# Side-chain swaps in a nanobody designed against an XkdN-like tail assembly chaperone

The target is an XkdN-like tail assembly chaperone from Paenibacillaceae.

Target sequence: MTEVHQETLLRKLLDTEMRPEKKLWMKRFDAEFHIQALDGKTINRIREQASYPTRNGKQVDEEKFGALLIEKACLVPDWTDKALLDAFGPTPTDVIQKRLLAGEIVRLTGDILQLSGFGDEEEAVEEAKN

Starting nanobody and first template, numbered sequentially rather than by an antibody scheme: DVQLVESGGGLVQAGGSLRVSCAASGRTSSLAGMGWFRQAPGKEREFVAAINFILRETYYADSVKGRFTISRDSAKNTVYLQMNSLKPEDTAVYYCAAVKSYLLRAIINPDAADYWGQGTQVTVSS

A model of the two together, with the target as the first chain:
Amino acid sequence: MTEVHQETLLRKLLDTEMRPEKKLWMKRFDAEFHIQALDGKTINRIREQASYPTRNGKQVDEEKFGALLIEKACLVPDWTDKALLDAFGPTPTDVIQKRLLAGEIVRLTGDILQLSGFGDEEEAVEEAKN
Amino acid sequence: DVQLVESGGGLVQAGGSLRVSCAASGRTSSLAGMGWFRQAPGKEREFVAAINFILRETYYADSVKGRFTISRDSAKNTVYLQMNSLKPEDTAVYYCAAVKSYLLRAIINPDAADYWGQGTQVTVSS
Repeated sequence: MTEVHQETLLRKLLDTEMRPEKKLWMKRFDAEFHIQALDGKTINRIREQASYPTRNGKQVDEEKFGALLIEKACLVPDWTDKALLDAFGPTPTDVIQKRLLAGEIVRLTGDILQLSGFGDEEEAVEEAKN
Repeated sequence: DVQLVESGGGLVQAGGSLRVSCAASGRTSSLAGMGWFRQAPGKEREFVAAINFILRETYYADSVKGRFTISRDSAKNTVYLQMNSLKPEDTAVYYCAAVKSYLLRAIINPDAADYWGQGTQVTVSS
């Protein structure tokens, strides 16, 4: 009956981890970055922050959008760290754009979006074993 | 995985209008954008119009701006191309494409498309 399915789904909604996380080896830094999924509200706010007016209406600054995704999704490194902001700021997006290579930004934003529910290939999840 | 099915092509007089549709099925949540390319006989496939699902932007080739409009029904995972003021030069097979990347260079580049439909013929008679 539908009541059993509803109770099972409700239990999963209550128990499921709020934000999936992923660790990424970044060769140039010889270190792991840690990222988390972003919810739709956060992505919408990032889109608004990266938007600018043009003659043809609002347009999104693609590079700023990518940098904001990384800022909000990274657990490690902390892009708001004062030493980083003092050296490469003034904003976390400035630090990200100055310190990461274009390919690194593309990789991170892709993984962040996939983790957030875009590009759902279940085989990538199974690949994480071993 | 993702399957794309175009419909709505046909024969139309110059100056007329036509709407083509592309329905996506399968694991469509992976898609960051969808769009239309076209190929006339003896020519390379060229970009027509696309919609970016992540950035919520639309893009048009200069040759179709002001005449064509792309739109999306996200509940049906369907993208439409409304083609107005059609010219004989618009005659081509129109292909639906979908991409996993939100980057502009991926969305407008036929070599970057992750999925293709089979195409629908649009013929504009003079």

All structures and binding changes here come from a computational model, and none is measured.

Trial 1. Leu103Asp replaces a binder CDR3 leucine that rests against target Glu62 and Val106, both in helices. The swap appears to impair predicted binding severely. The model finds no reliable placement for the variant, probably because a carboxylate is unwelcome beside an acidic glutamate and a nonpolar valine.

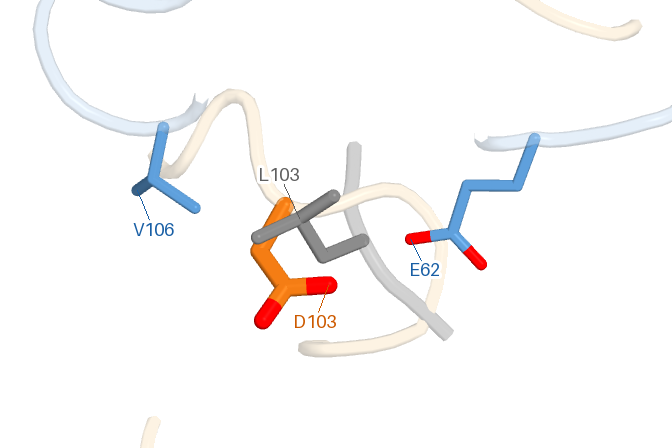
Leu103Asp overlaid on the template's pose near target Glu62 and Val106, with the old side chain gray, the new one orange and target residues blue. The close-ups each come from a single predicted structure, whose polar contacts are dashed; only those that persist from model to model count as bonds in the text.

Trial 2. Ser29Asn alters a CDR1 serine that only grazes the target loop from Gly117 to Asp120. The swap is predicted to leave binding about unchanged and is not kept. Asn29 lies against target Gly119 and forms a backbone-to-backbone hydrogen bond with it, without evident benefit.

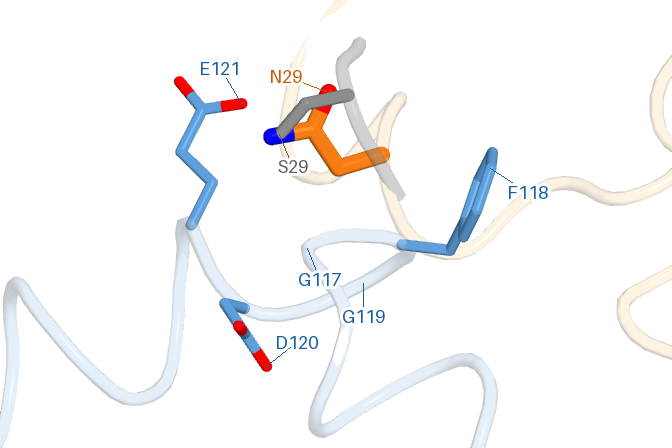
Ser29Asn beside target residues Gly117 to Glu121.

Trial 3. Lys100His/Leu103Asn/Arg105Ala changes three CDR3 residues. Lys100 has no stable contact, Leu103 meets target Glu62 and Val106, and Arg105 brushes that valine. Here the combination sharply lowers predicted binding. No dependable pose emerges. Given trial 1, the loss of Leu103 is the main suspect, though this variant cannot separate the swaps.

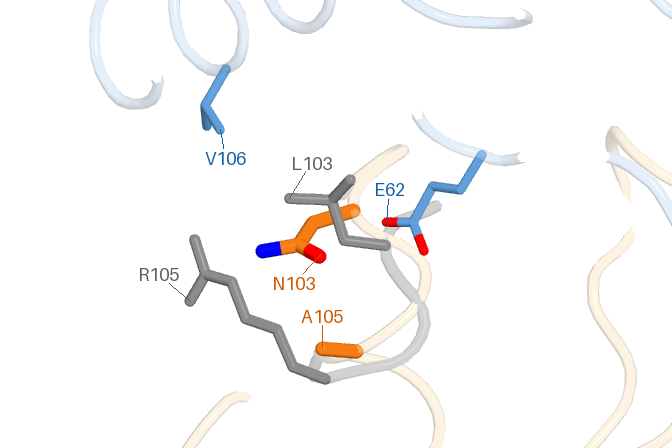
Leu103Asn and Arg105Ala overlaid on the template's pose near target Glu62 and Val106.

Trial 4. Tyr102Glu replaces a CDR3 ring that lies against Phe65 and Leu113 on the target's helices. For this variant, the computed strength of binding shrinks greatly. The model cannot place it with confidence. Glutamate likely fails to cover this hydrophobic patch and brings a negative charge near target Glu62.

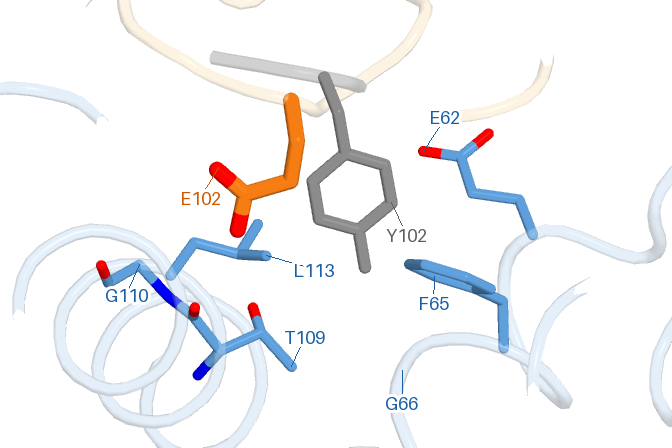
Tyr102Glu overlaid on the template's pose among target Glu62, Phe65, Thr109 and Leu113.

Trial 5. Arg56Leu changes a CDR2 arginine that touches target Arg47, placing two positive charges close together. The swap appears to have essentially no effect on predicted binding and is not adopted. Leu56 still touches Arg47, while binder Leu103 loses target Val106. Either the charge pairing costs little, or the lost contact offsets its removal.

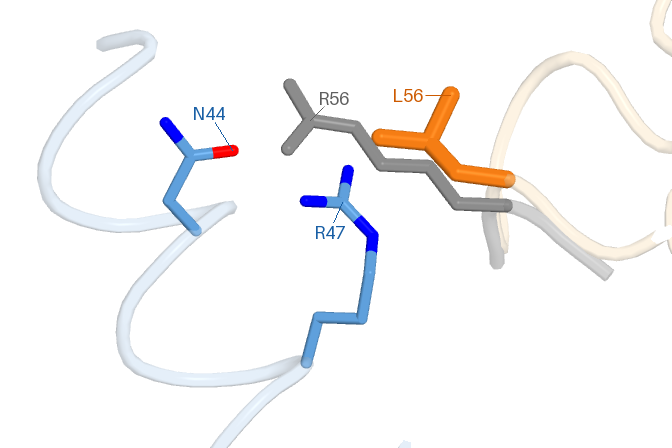
Arg56Leu beside target Asn44 and Arg47.

Trial 6. Ser30Tyr/Ile54Lys/Tyr115Ile spans all three CDRs. Ser30 touches target Gly119 and Asp120 and bonds to the glycine's backbone. Ile54 nestles against target Phe65, Leu113 and Phe118, with its backbone hydrogen-bonded to target Arg47. Tyr115 has no lasting contact. In the computational screen, the set is predicted to weaken binding drastically. It yields no trustworthy pose. A lysine in a hydrophobic cluster near Arg47 is a plausible cause, as is added bulk at binder position 30.

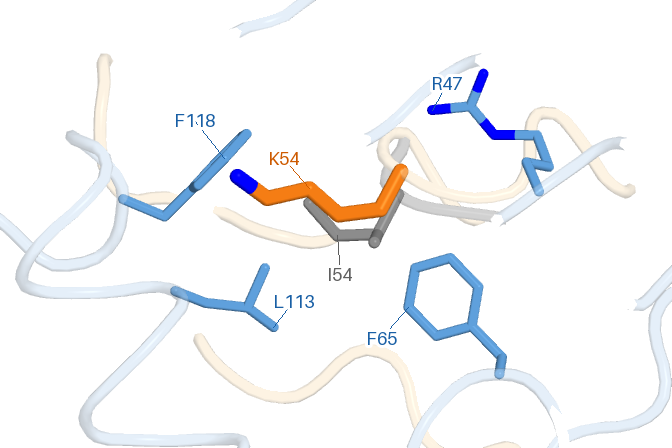
Ile54Lys overlaid on the template's pose among target Arg47, Phe65, Leu113 and Phe118.

Trial 7. Leu103Asn, now alone, replaces the leucine facing target Glu62 and Val106. Here the swap steeply lowers predicted binding. Again no reliable pose is found, so this swap suffices to account for trial 3. Neutral asparagine fails as aspartate does, which suggests that the main problem is the loss of a nonpolar side chain rather than charge alone.

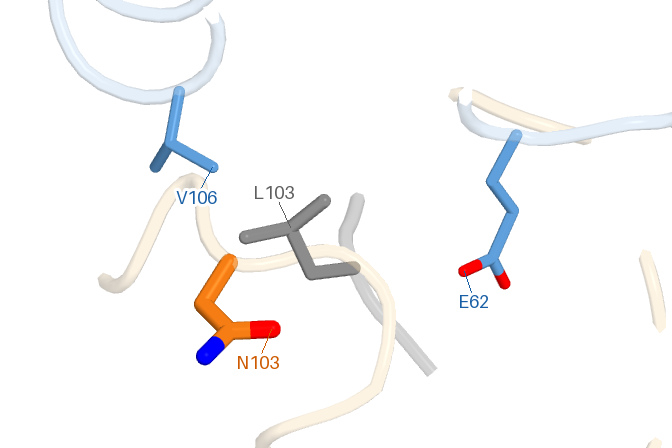
Leu103Asn near target Glu62 and Val106.

Trial 8. Lys100Arg exchanges a CDR3 lysine that has no consistent target contact. For this variant, the predicted strength of binding persists, and the template is unchanged. Arg100 finds no steady partner either, as might be expected when one long, positive side chain replaces another.

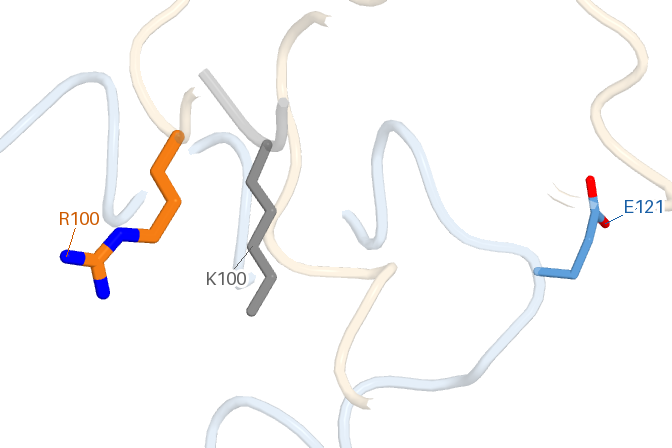
Lys100Arg with target Glu121.

Trial 9. Leu104Arg changes a CDR3 residue whose only contact is a hydrogen bond from its backbone to target Glu62. The swap appears to improve predicted binding, and the variant becomes the template. Arg104 keeps that bond, adds a salt bridge to Glu62 and hydrogen-bonds to the backbone of Val60 on a target strand. These polar interactions, unavailable to a leucine side chain, probably outweigh the contacts that binder Ser30 and Leu103 lose with target Asp120 and Val106, respectively.

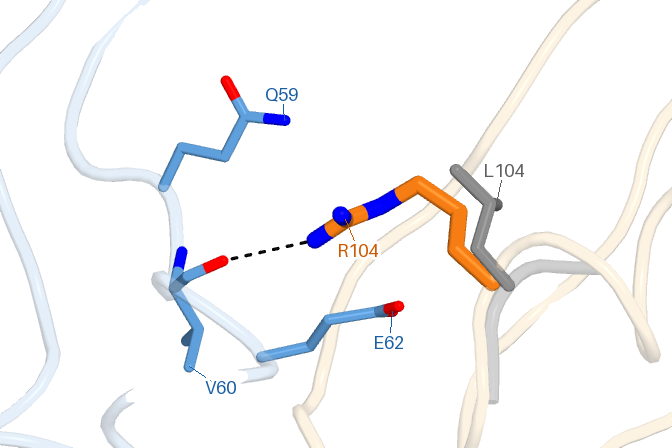
Leu104Arg beside target Gln59, Val60 and Glu62.

Trial 10. Ser29Ala/Ser30Arg/Tyr102Met alters two CDR1 serines and the CDR3 tyrosine. Ser29 skims the target loop, Ser30 touches target Gly119, and Tyr102 covers target Phe65 and Leu113. The combination is predicted to weaken binding greatly. The model settles on no convincing pose. Flexible methionine may be a poor substitute for a flat ring, or arginine may crowd the loop.

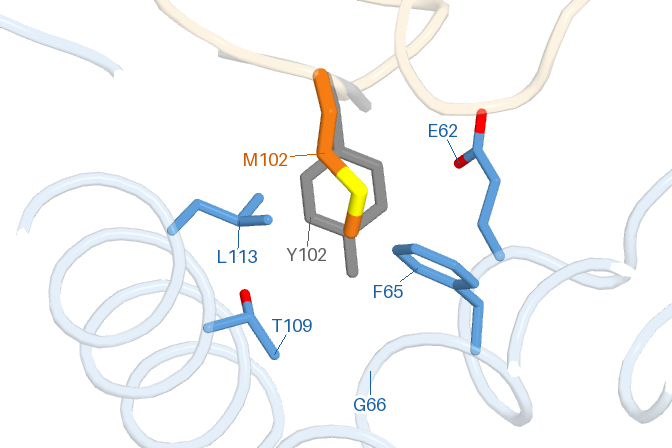
Tyr102Met near target Glu62, Phe65, Thr109 and Leu113.

Trial 11. Ser30Phe/Arg104Gly/Arg105Phe replaces the serine at target Gly119, the arginine bonded to target Val60 and Glu62, and an arginine that lightly touches target Glu62 and Val106. Here the swaps lower predicted binding by a wide margin. The binder adopts a different pose, in which Phe105 lies against Val60, Glu62 and Phe65 of the target. The backbones of Gly104 and Phe105 both bond to Glu62, but the salt bridge is gone and Phe30 has no stable contact. The new packing apparently cannot make up for the original arrangement.

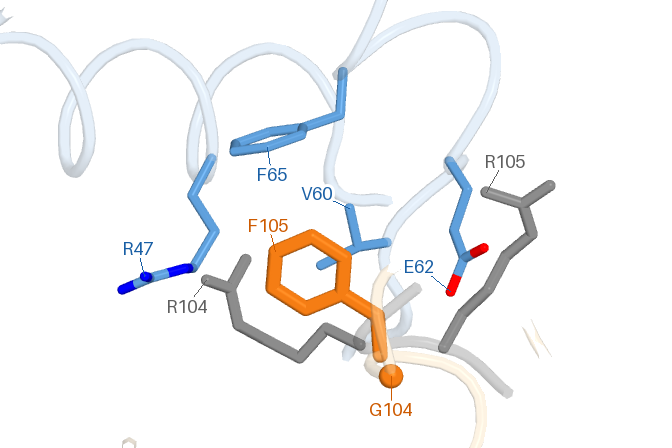
Arg105Phe and Arg104Gly near target Val60, Glu62 and Phe65, with the old binder overlaid on the new pose.

Trial 12. Leu31Val/Leu55Val/Lys100His includes just one residue in regular contact, CDR2 Leu55, which sits against target Val60 and Phe65. For this variant, the modelled strength of binding shrinks sharply. No pose is reliable. The shorter, β-branched valine may fit that surface poorly, although the other swaps could disturb the binder's loops.

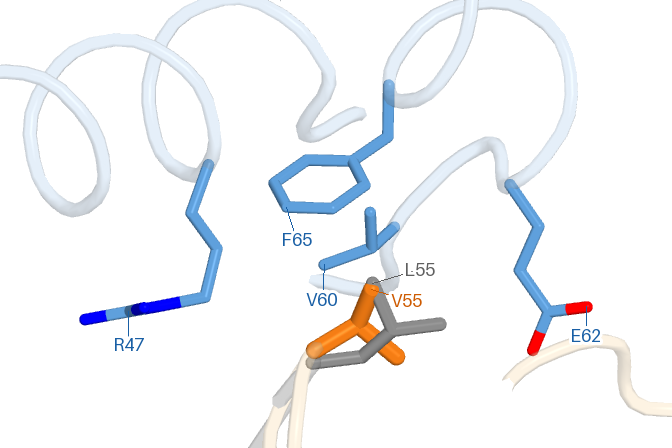
Leu55Val near target Arg47, Val60, Glu62 and Phe65.

Trial 13. Ala32Tyr/Glu57Gln/Arg105Ala changes a CDR1 alanine without steady contacts, a CDR2 glutamate that touches target Val60 and bonds to its backbone, and the arginine grazing target Glu62 and Val106. The set appears to improve predicted binding, and all three swaps enter the template. Tyr32 reaches target Leu113 and Phe118, Gln57 keeps the Val60 interactions and adds target Gln59, and Ala105 is out of contact. Binder Leu55 now also touches Glu62, while Arg104 loses its salt bridge and its bond to Val60. Wider coverage of the hydrophobic patch is a likely contribution, but no swap is isolated.

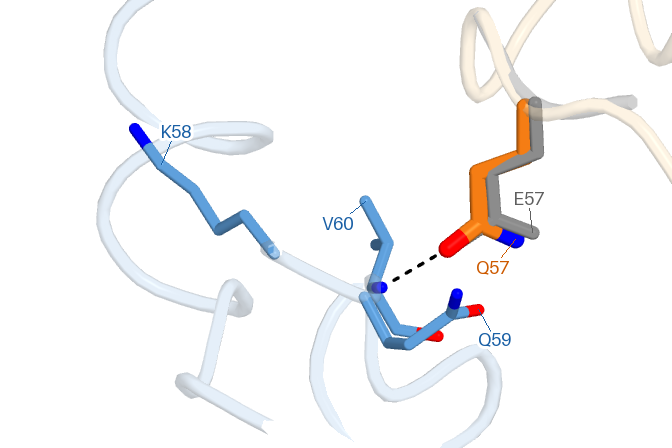
Glu57Gln beside target Lys58, Gln59 and Val60.

Trial 14. Arg27Lys/Ile54Val/Leu103Phe changes the CDR1 arginine salt-bridged to target Asp120 and Glu122, the isoleucine in the hydrophobic cluster, and the leucine against target Glu62. In the screen, the combination is predicted to weaken binding. The pose shifts, and Lys27 makes no lasting contact. Val54 keeps the isoleucine's partners, and Phe103 touches target Glu62 and Val106. The lost salt bridges are the most visible explanation, though altered packing may contribute.

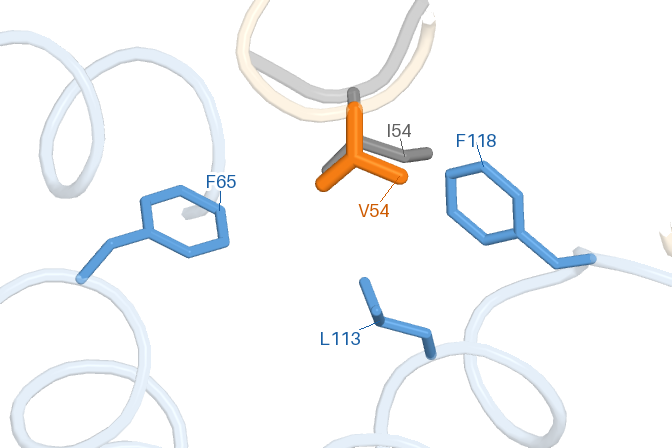
Ile54Val against target Phe65, Leu113 and Phe118.

Trial 15. Ser30Thr/Leu55Arg/Leu103Ile alters three contacting residues. Ser30 meets target Gly119 and Asp120, Leu55 meets target Val60, Glu62 and Phe65, and Leu103 meets Glu62. Here the swaps lower computed binding severely. The variant cannot be placed with confidence. Arginine on a largely nonpolar surface near target Arg47 is the likeliest cause, but the two β-branched replacements may also fit badly.

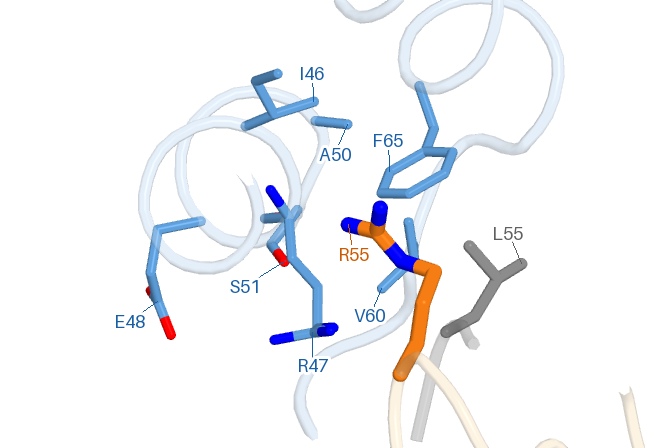
Leu55Arg overlaid on the template's pose near target Arg47, Val60 and Phe65.

Trial 16. Asn52Ser/Val99Ile/Tyr115Arg changes one CDR2 and two CDR3 residues, none in steady contact with the target. For this variant, the predicted strength of binding grows, and it becomes the template. Ser52 and Ile99 remain out of contact, and Arg115 just brushes target Asp120. Hydrogen bonding to the backbone of target Gly119 passes from binder Ser29 to Ser30, which also gains target Phe118, while binder Leu55 loses target Glu62. These contacts do not clearly explain the gain, which may reflect loop positioning or added positive charge near an acidic stretch.

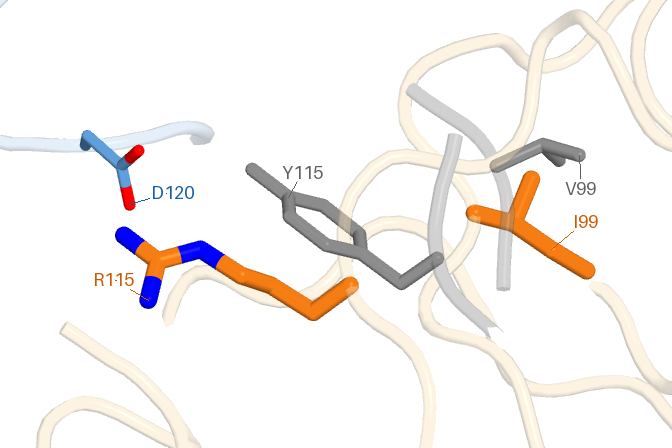
Tyr115Arg and Val99Ile with target Asp120.

Trial 17. Leu55Thr replaces the leucine lying against target Val60 and Phe65. The swap appears to impair predicted binding and is not kept. Thr55 retains both partners. Binder Gln57 gains packing and a hydrogen bond with target Gln59, Tyr102 loses target Glu62, and binder Asp114 no longer sits close to target Asp120. A shorter, more polar side chain probably covers the nonpolar surface less well, consistent with trials 12 and 15.

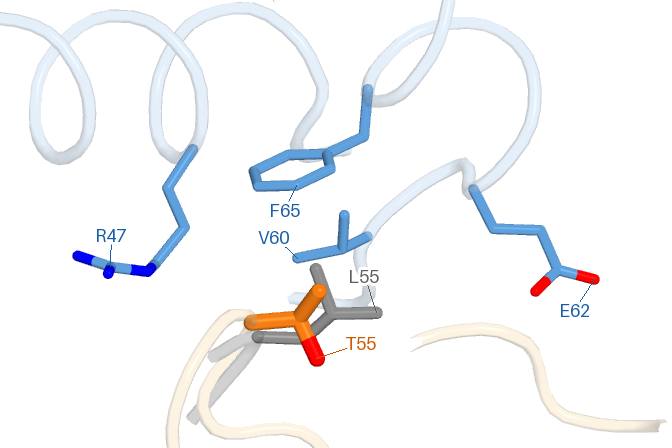
Leu55Thr near target Arg47, Val60, Glu62 and Phe65.

The best design is the template from trial 16, Ala32Tyr/Asn52Ser/Glu57Gln/Val99Ile/Leu104Arg/Arg105Ala/Tyr115Arg. It is predicted to bind far better than the starting nanobody, with a confidently modelled interface.

Final sequence: DVQLVESGGGLVQAGGSLRVSCAASGRTSSLYGMGWFRQAPGKEREFVAAISFILRQTYYADSVKGRFTISRDSAKNTVYLQMNSLKPEDTAVYYCAAIKSYLRAAIINPDAADRWGQGTQVTVSS

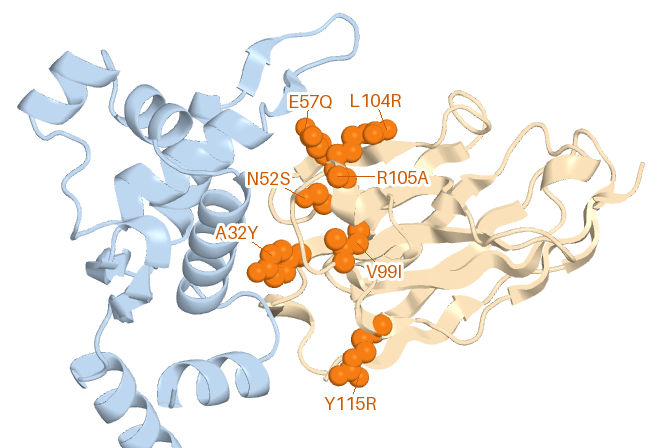
The final complex, with the target pale blue, the binder pale orange and side chains that differ from the start as orange spheres.

The predictions favor a binder that covers the hydrophobic surface formed by target Val60, Phe65, Leu113 and Phe118. Tyrosines at binder positions 32 and 102, isoleucine at 54 and leucines at 55 and 103 supply the packing on and around it. Single swaps support the residues at 55, 102 and 103, whereas the evidence for 32 and 54 comes from combinations.

Around this core, the predictions favor polar anchors. The backbones of binder residues 54 and 104 bond to target Arg47 and Glu62, and Gln57 bonds to the backbone of target Val60. Arginine is preferred to leucine at 104, although its salt bridge does not survive into the final model. A small serine at 30 fits against target Gly119, and basic residues suit the acidic stretch beyond it, where binder Arg27 pairs with target Glu121 and binder Lys100 with target Asp120. Binder positions 29, 56 and 100 tolerate the single swaps tried.

The predictions argue against short polar or acidic side chains at binder positions 55, 102 and 103. Less directly, they also disfavor positive charge at 54 or 55, bulk at 30 and the loss of Arg27.